Researcher: The target is a DUF4254 domain-containing protein from Actinomycetes: MLLTHLDSETEPAGGEPGRVVSVARRLRAHHDEQWQAEDLSRDAADDDAVVAKVKRRIDGMNVERSRMFDELDAWLSGELVQNPDAAPHTETIGSVVDRICIAWVRADRLSRKPNAEAMAVAARRQLTELAAAYDQLVSEVLTGRRRVPDWRALKSYGAGDDRG

The starting minibinder is: DEEDEAQKELQKKMKEISKNADKMSYEEIKEKMKKAFEEYLEKTGKEDDAYSKKNANLLKYLSKGFLIYLLKRFDDDD

Computed backbone of the complex, before any changes:
């Protein structure tokens, strides 16, 4: 089956499994690149010019990361019907998806790193725990027992990586 | 009460689907998630709520099984 058609039924506005797939791919690629940048910063800790350059790169990546998960949350704001009387949760679904992608990349990278088996086991356990909590959140939001904040309201409080 | 029981049953089915996700195609994951949510709606009497149809469509794209399946699928060539 051609995977570009993950769901051939018409999805709601924003073209839907293609958008979730596109966001997940970009977040994974971003976190792979950020892992590499963090390694370079650690390896070059004695070279102030290299550390400063890598830090500026990481800061730029953090801005781009928030734009990627904001795209998912913007799509969800048009598709998700929430119960306004439900118990509130502190993060948007896009933010939690981003955390899963981070945890996945960490577990993947450590599983291939020599002499890192204990860290790889811990990283897989952490991913498993985060993914279980995420599924509970999703089920509670979709059944009206929990609600997540409006992604734009979090930006109004200066949340996010830029100082906007 | 009855909604709490239905919620726990939905979460149990989602957990079972996710535990087996690496053995299933994307279409199998979608169908099983859709069925689990439909059973929740039937048990709670919420099949006809307007928001329930939209949210049923979202579960198949937001579940952990779907996300982990997507992430695994794209690292075959690394």
């Amino acid at each position: 089956m051609l995977l570009t058609h993950l769901d051939s039924e018409t999805e709601p506005a924003g073209g839907e499994p293609g958008r979730v797939v596109s966001v997940a791919r970009r977040l994974r690629a971003h976190h792979d690149e950020q892992w590499q940048a963090e390694d370079l910063s650690r390896d070059a800790a004695d070279d102030d010019a290299v550390v400063a350059k890598v830090k500026r790169r990481i800061d730029g990546m953090n801005v781009e990361r928030s734009r990627m998960f904001d795209e998912l949350d913007a799509w969800l704001s048009g598709e998700l019907v929430q119960n306004p009387d439900a118990a509130p949760h502190t993060e948007t679904i896009g933010s939690v998806v981003d955390r899963i992608c981070i945890a996945w990349v960490r577990a993947d990278r450590l599983s291939r790193k020599p002499n890192a088996e204990a860290m790889a086991v811990a990283a897989r356990r952490q991913l498993t725990e985060l993914a279980a909590a995420y599924d509970q959140l999703v089920s509670e939001v979709l059944t009206g027992r929990r609600r997540v904040p409006d992604w734009r309201a979090l930006k109004s409080y200066g949340a996010g990586d830029d100082r906007g | 009460d009855e909604e709490d029981e239905a919620q726990k049953e939905l979460q149990k089915k989602m957990k079972e689907i996710s535990k087996n996700a690496d053995k299933m195609s994307y279409e199998e994951i979608k169908e099983k998630m859709k069925k689990a949510f439909e059973e929740y709606l039937e048990k709670t009497g919420k099949e006809d709520d307007a928001y329930s149809k939209k949210n049923a469509n979202l579960l198949k794209y937001l579940s952990k099984g779907f996300l982990i399946y997507l992430l695994k699928r794209f690292d075959d060539d690394d």

Where do they meet?

Modeller: On a mostly helical surface. The binder's first helix lies by the target's Asp135, Ser139 and Arg145. Its second and third gather around the target's Leu142, and its fourth reaches Val21, Arg28 and Trp104. All structures here are predicted, and every verdict on binding is computed from their interfaces, not measured.

Researcher: What does D75F do in the fourth helix?

Modeller: It gives a poorer predicted binder, so the baseline, our best design so far, stays. The binder's Asp75 rests against the target's Trp104. Phenylalanine keeps that contact and adds Leu27, Arg28, His31 and Val105, but the binder's Leu71 loses its packing with Arg28. The ring may crowd a useful neighbour.

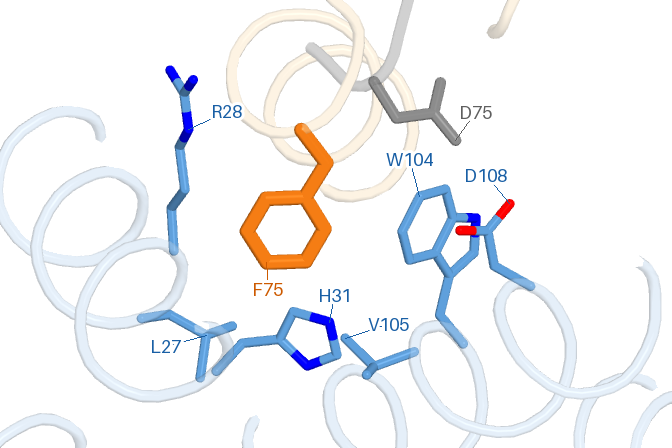
D75F beside the target's Arg28, His31 and Trp104, with the old side chain gray, the new one orange and target residues blue. Here and below, any dashes link polar atoms that lie close in one sampled model; the discussion ignores those that don't recur across predictions.

Researcher: What about E27I, K30R, K54R and Y61R together?

Modeller: Predicted affinity is far lower, and none is kept. The binder's Arg61 trades tyrosine's contact with the target's Pro17 for Trp75 and a salt bridge to Glu79. Arg30 pairs with the target's Asp7 and Glu11, Arg54 adds a backbone hydrogen bond to Glu79, and position 27 stays clear. The binder shifts, perhaps settling into a less favourable position despite the new charge pairs.

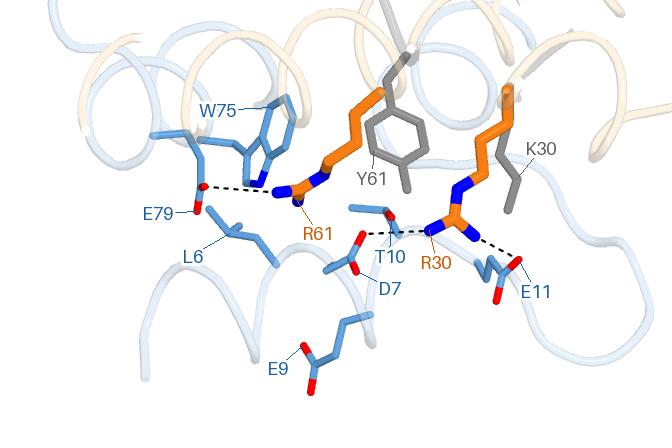
Y61R and K30R with the target's Asp7, Glu11, Trp75 and Glu79.

Researcher: And a trial of Q7Y, Y26H, K64L and K72F?

Modeller: That design is less likely to bind, by the model, and is dropped. The binder's Tyr7 keeps glutamine's hydrogen bond to the target's Ser139 side chain, but not the one to Thr143. His26 loses the target's Leu6, Leu64 gives up lysine's backbone bond to Asp135, and Phe72 finds no lasting partner. The binder also moves, so blame is hard to assign.

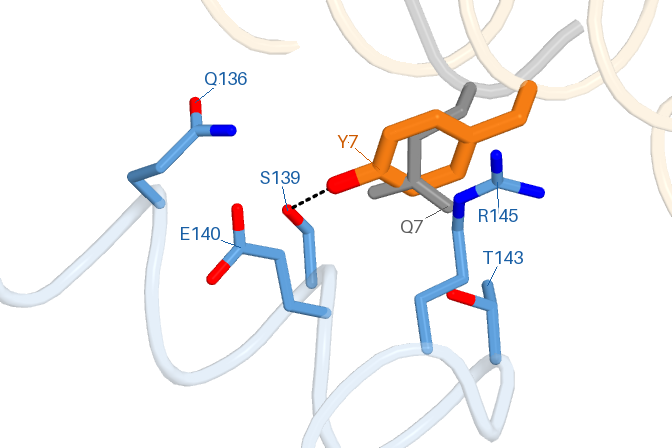
Q7Y near the target's Ser139, Glu140, Thr143 and Arg145.

Researcher: What happens with F74P?

Modeller: Predicted affinity is essentially unchanged, and the baseline stands. The binder's Phe74 only grazes the target's Arg28, and proline only grazes Leu3. Proline usually disturbs helices, but this close to the chain's end there may be little to lose.

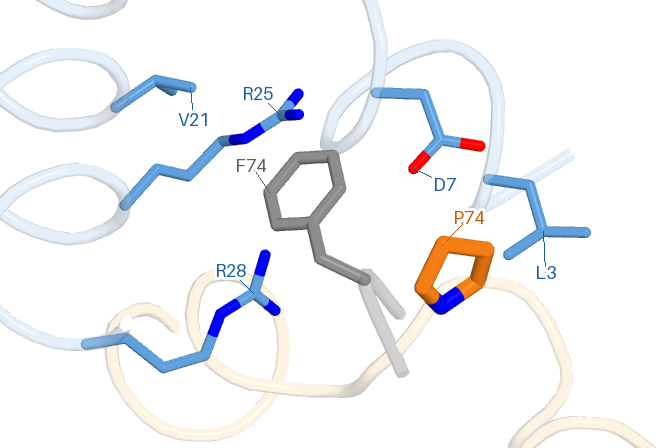
F74P with the target's Leu3, Arg25 and Arg28.

Researcher: How do Q11L, K30R, K64S and F66I fare?

Modeller: They are expected to enhance affinity, and all enter the baseline. The binder's Leu11 exchanges glutamine's hydrogen bond to the target's Ser139 for packing against Asp135 and Gln136. Ser64 keeps the backbone bond to the target's Asp135 and adds one from its side chain, as a small hydroxyl can beside a carboxylate. Ile66 lets go of the target's Val20, and Arg30 makes only glancing contact. Serine is a plausible contributor, but this trial cannot separate them.

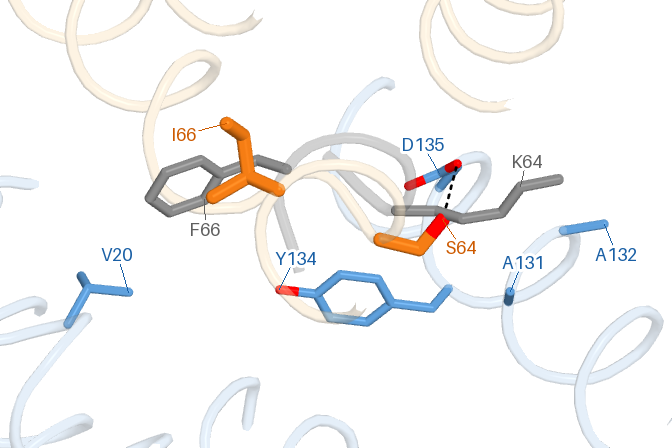
K64S and F66I with the target's Val20, Ala131, Tyr134 and Asp135.

Researcher: What does Q7F do in the first helix?

Modeller: The design is about as likely to bind, by the model, and the mutation is not retained. The binder's Gln7 hydrogen-bonds to the target's Ser139 and Thr143, whereas phenylalanine lies against Ser139, Glu140 and Arg145. On this baseline, the packing may roughly offset the lost bonds.

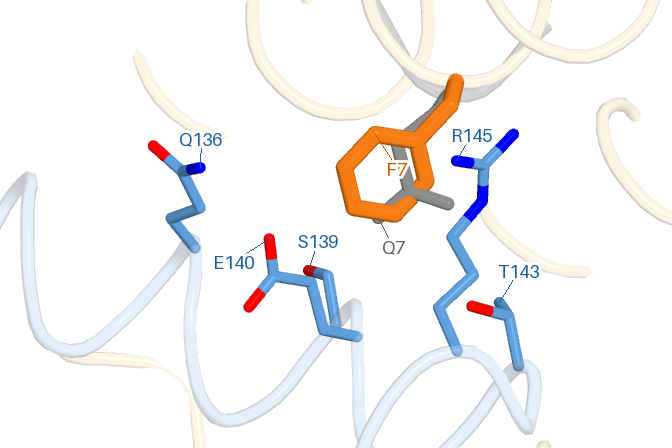
Q7F among the target's Ser139, Glu140, Thr143 and Arg145.

Researcher: And M14K with F37Y?

Modeller: The result is a much poorer predicted binder, and both are discarded. In the baseline, the binder's Met14 touches the target's Asp135, and Phe37 touches Leu142 and Thr143. The mutant cannot be placed reliably, so its contacts are unknown. Both mutations add polarity where a nonpolar side chain meets the target, which may be the trouble.

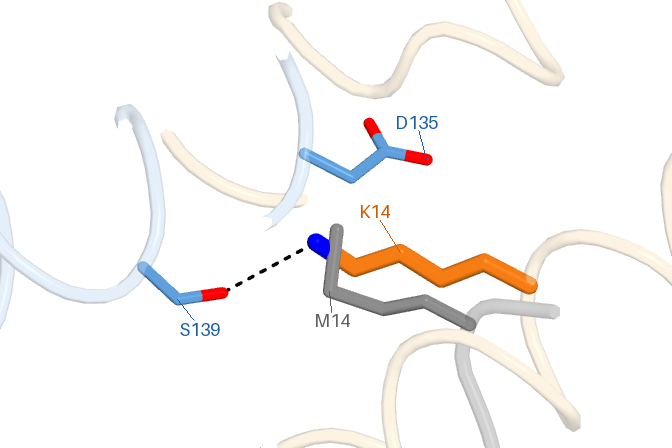
M14K with the target's Asp135 and Ser139.

Researcher: What comes of L70I?

Modeller: Predicted affinity is higher, and isoleucine joins the baseline. The binder's Leu70 contacts the target's Val20 and Val21; Ile70 contacts Val21 and Arg25, while its neighbour Leu71 gains the target's Ala24. The side chains are the same size, so branching nearer the backbone presumably seats this helix better.

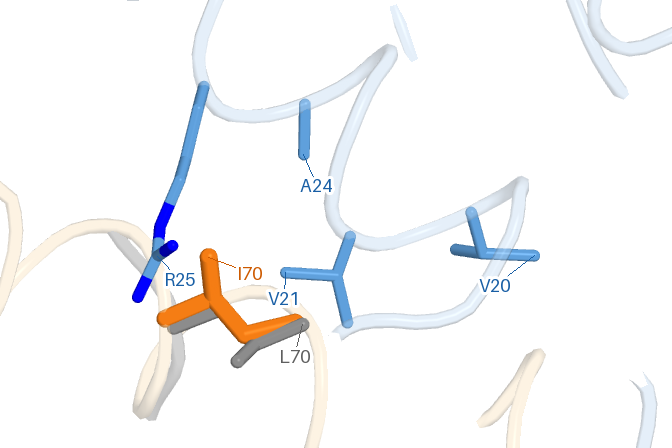
L70I beside the target's Val20, Val21, Ala24 and Arg25.

Researcher: What about Y26K with L71W?

Modeller: The pair makes a better predicted binder and is carried forward. The binder's Leu71 sits among the target's Ala24, Arg28, Cys101 and Trp104. Tryptophan keeps these, reaches Val97 and Ile100, and hydrogen-bonds to the backbone of Ala24. Lys26 merely brushes the target's Val21, where tyrosine made firmer contact. A large ring filling a mostly nonpolar pocket is the likelier explanation, though neither mutation appears alone.

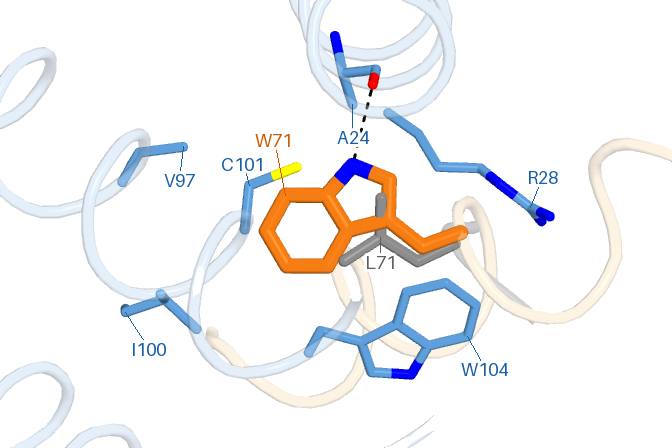
L71W among the target's Ala24, Arg28, Val97, Ile100, Cys101 and Trp104.

Researcher: How does the design respond to L11M, Y51M, I70V and W71L?

Modeller: They are expected to reduce affinity sharply, so the baseline holds. The binder's Leu71 gives up the target's Val97, Ile100 and the bond to Ala24. Val70 loses the target's Ala24, which isoleucine touches in this baseline. Met51 keeps only Val81 of the target loop residues that tyrosine covers, while Met11 matches leucine's contacts. The combined loss of packing probably accounts for it.

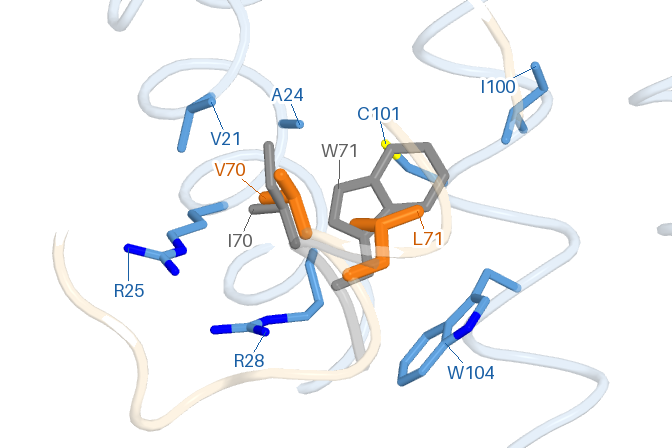
W71L and I70V with the target's Val21, Ala24, Arg28, Ile100 and Trp104.

Researcher: And R30K, L67E, K72Q and F74D?

Modeller: By the model, that design is far less likely to bind, and it is set aside. The binder's Leu67 nestles against the target's Val97 and Tyr134; glutamate loses both and puts a negative charge near Asp135. Gln72 loses the target's Trp104, Asp74 loses Arg25, Arg28 and Ala29, and Lys30 makes no lasting contact. The binder shifts, and Ser64 loses its side-chain bond to the target's Asp135. Repulsion and lost packing may both contribute.

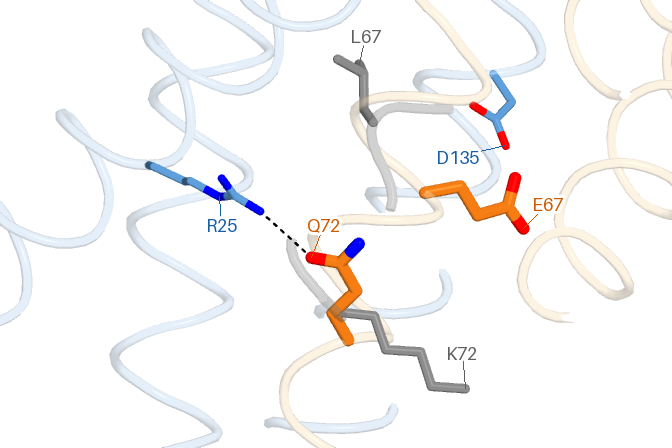
L67E and K72Q with the target's Arg25 and Asp135, the old binder overlaid on the new pose.

Researcher: What does Q7F do on the present baseline?

Modeller: Here predicted affinity is lower, so glutamine stays. The binder's Gln7 touches the target's Gln136 and hydrogen-bonds to Ser139, and phenylalanine again lies against Ser139, Glu140 and Arg145. The binder's Leu11 loses the target's Asp135, but that also occurs in the earlier, neutral trial. The contacts don't clearly explain the difference; a mutation's effect can depend on the surrounding design.

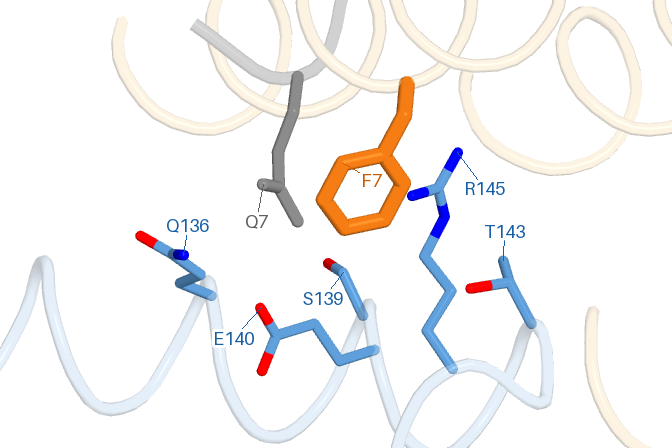
Q7F with the target's Gln136, Ser139, Glu140 and Arg145.

Researcher: What about Y61I in the third helix?

Modeller: It yields a much poorer predicted binder and is not kept. The binder's Tyr61 leans on the target's Pro17, and isoleucine adds Val20 and Trp75. Further off, the binder's Tyr51 loses the target's Gln82 and Asn83. The local contacts don't explain so large a drop, though aromatic rings often stack well on proline, which isoleucine cannot imitate.

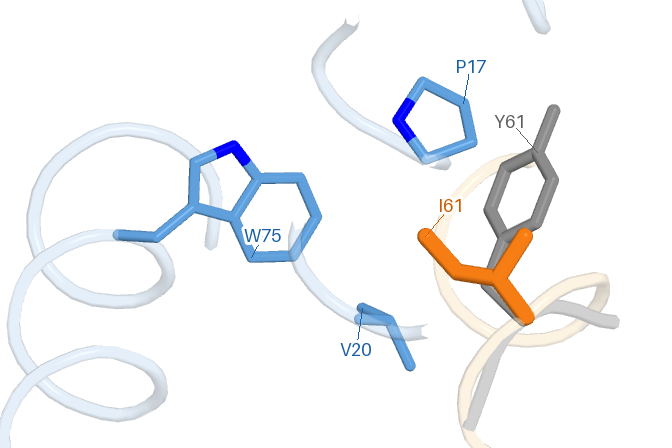
Y61I beside the target's Pro17, Val20 and Trp75.

Researcher: How do K54L, L58F, Y61V and F74Q turn out?

Modeller: Predicted affinity is much lower, leaving the baseline as it is. The binder's Leu54 keeps the target's Val81, Phe58 adds Glu16 to leucine's partners, and Val61 touches Pro17 and Val20. Gln74 loses the target's Ala29 but bonds to the backbone of Arg25. The binder moves, and its Gln7 and Leu11 lose contacts. Given Y61I, removing the tyrosine is a reasonable suspect.

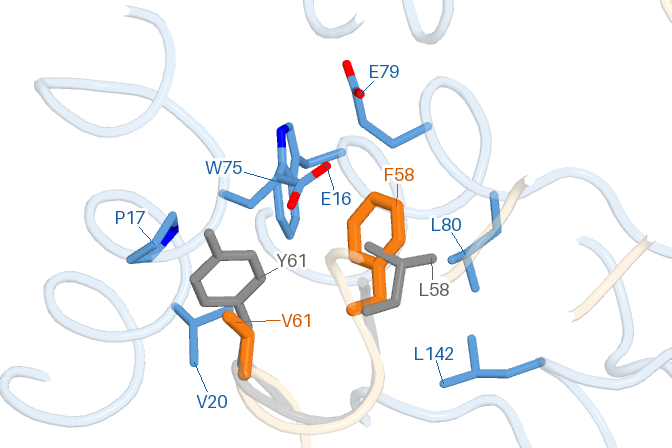
L58F and Y61V with the target's Glu16, Pro17, Val20, Trp75 and Leu142.

Researcher: And M14K by itself?

Modeller: It is expected to reduce affinity greatly, so methionine remains. The binder's Lys14 replaces methionine's packing against the target's Asp135 with a salt bridge. But the binder shifts, breaking the links from its Glu3, Gln7 and Leu11 to the target's Arg145, Ser139 and Asp135. The charge pair apparently cannot repay that disruption. Lysine could also be enough to explain the earlier result with F37Y.

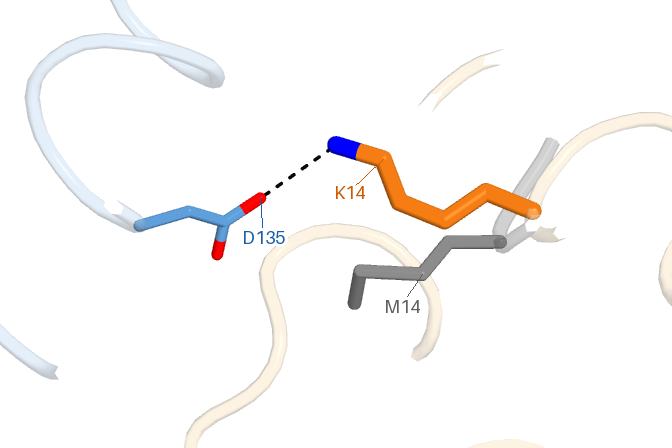
M14K and the target's Asp135, with the old binder overlaid on the new pose.

Researcher: What do K15N, N55H, K72M and F74Q do?

Modeller: They leave predicted affinity about level and are not adopted. The binder's His55 preserves asparagine's hydrogen bonds to the backbone of the target's Val81 and Leu142. Position 15 stays peripheral, Met72 loosens contact with the target's Trp104, and Gln74 again bonds to the backbone of Arg25. These positions seem tolerant, although opposing effects could cancel.

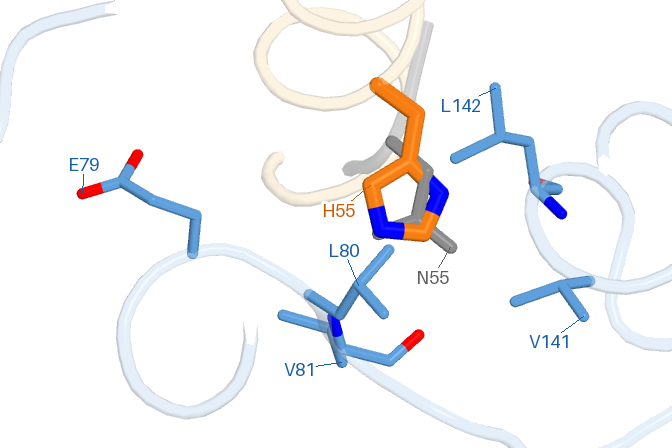
N55H near the target's Leu80, Val81, Val141 and Leu142.

Researcher: Which design comes out best overall?

Modeller: The one carrying Q11L, Y26K, K30R, K64S, F66I, L70I and L71W. It is a far better predicted binder than the start, with a confidently modelled interface: DEEDEAQKELLKKMKEISKNADKMSKEEIREKMKKAFEEYLEKTGKEDDAYSKKNANLLKYLSSGILIYIWKRFDDDD

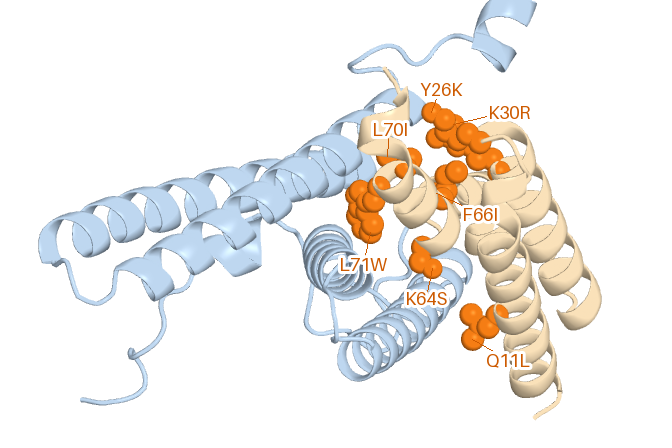
The final complex, with the target pale blue, the binder pale orange and side chains that differ from the start as orange spheres.

Researcher: So what does this target want from a binder?

Modeller: The predictions favor a close nonpolar fit supported by hydrogen bonds. On the binder's fourth helix, that means tryptophan at 71 in the pocket by the target's Ile100 and Trp104, isoleucine at 70 against Val21, leucine at 67 against Val97 and Tyr134, and serine at 64 bonding to Asp135. Of those choices, only Ile70 has support from a lone mutation.

They also favor keeping the binder's Tyr61 on the target's Pro17, Met14 and Leu11 by Asp135, and Gln7 by Ser139. The binder's Phe37, Leu58 and Leu59 surround the target's Leu142, with a hydrogen-bonding side chain at 55, while position 74 seems more forgiving.

They argue against lysine at binder position 14, replacing Tyr61, phenylalanine at 75, and probably an acid at 67 or smaller side chains at 70 and 71. Extra contacts and salt bridges are no guarantee of higher predicted affinity, especially when the binder shifts as they form.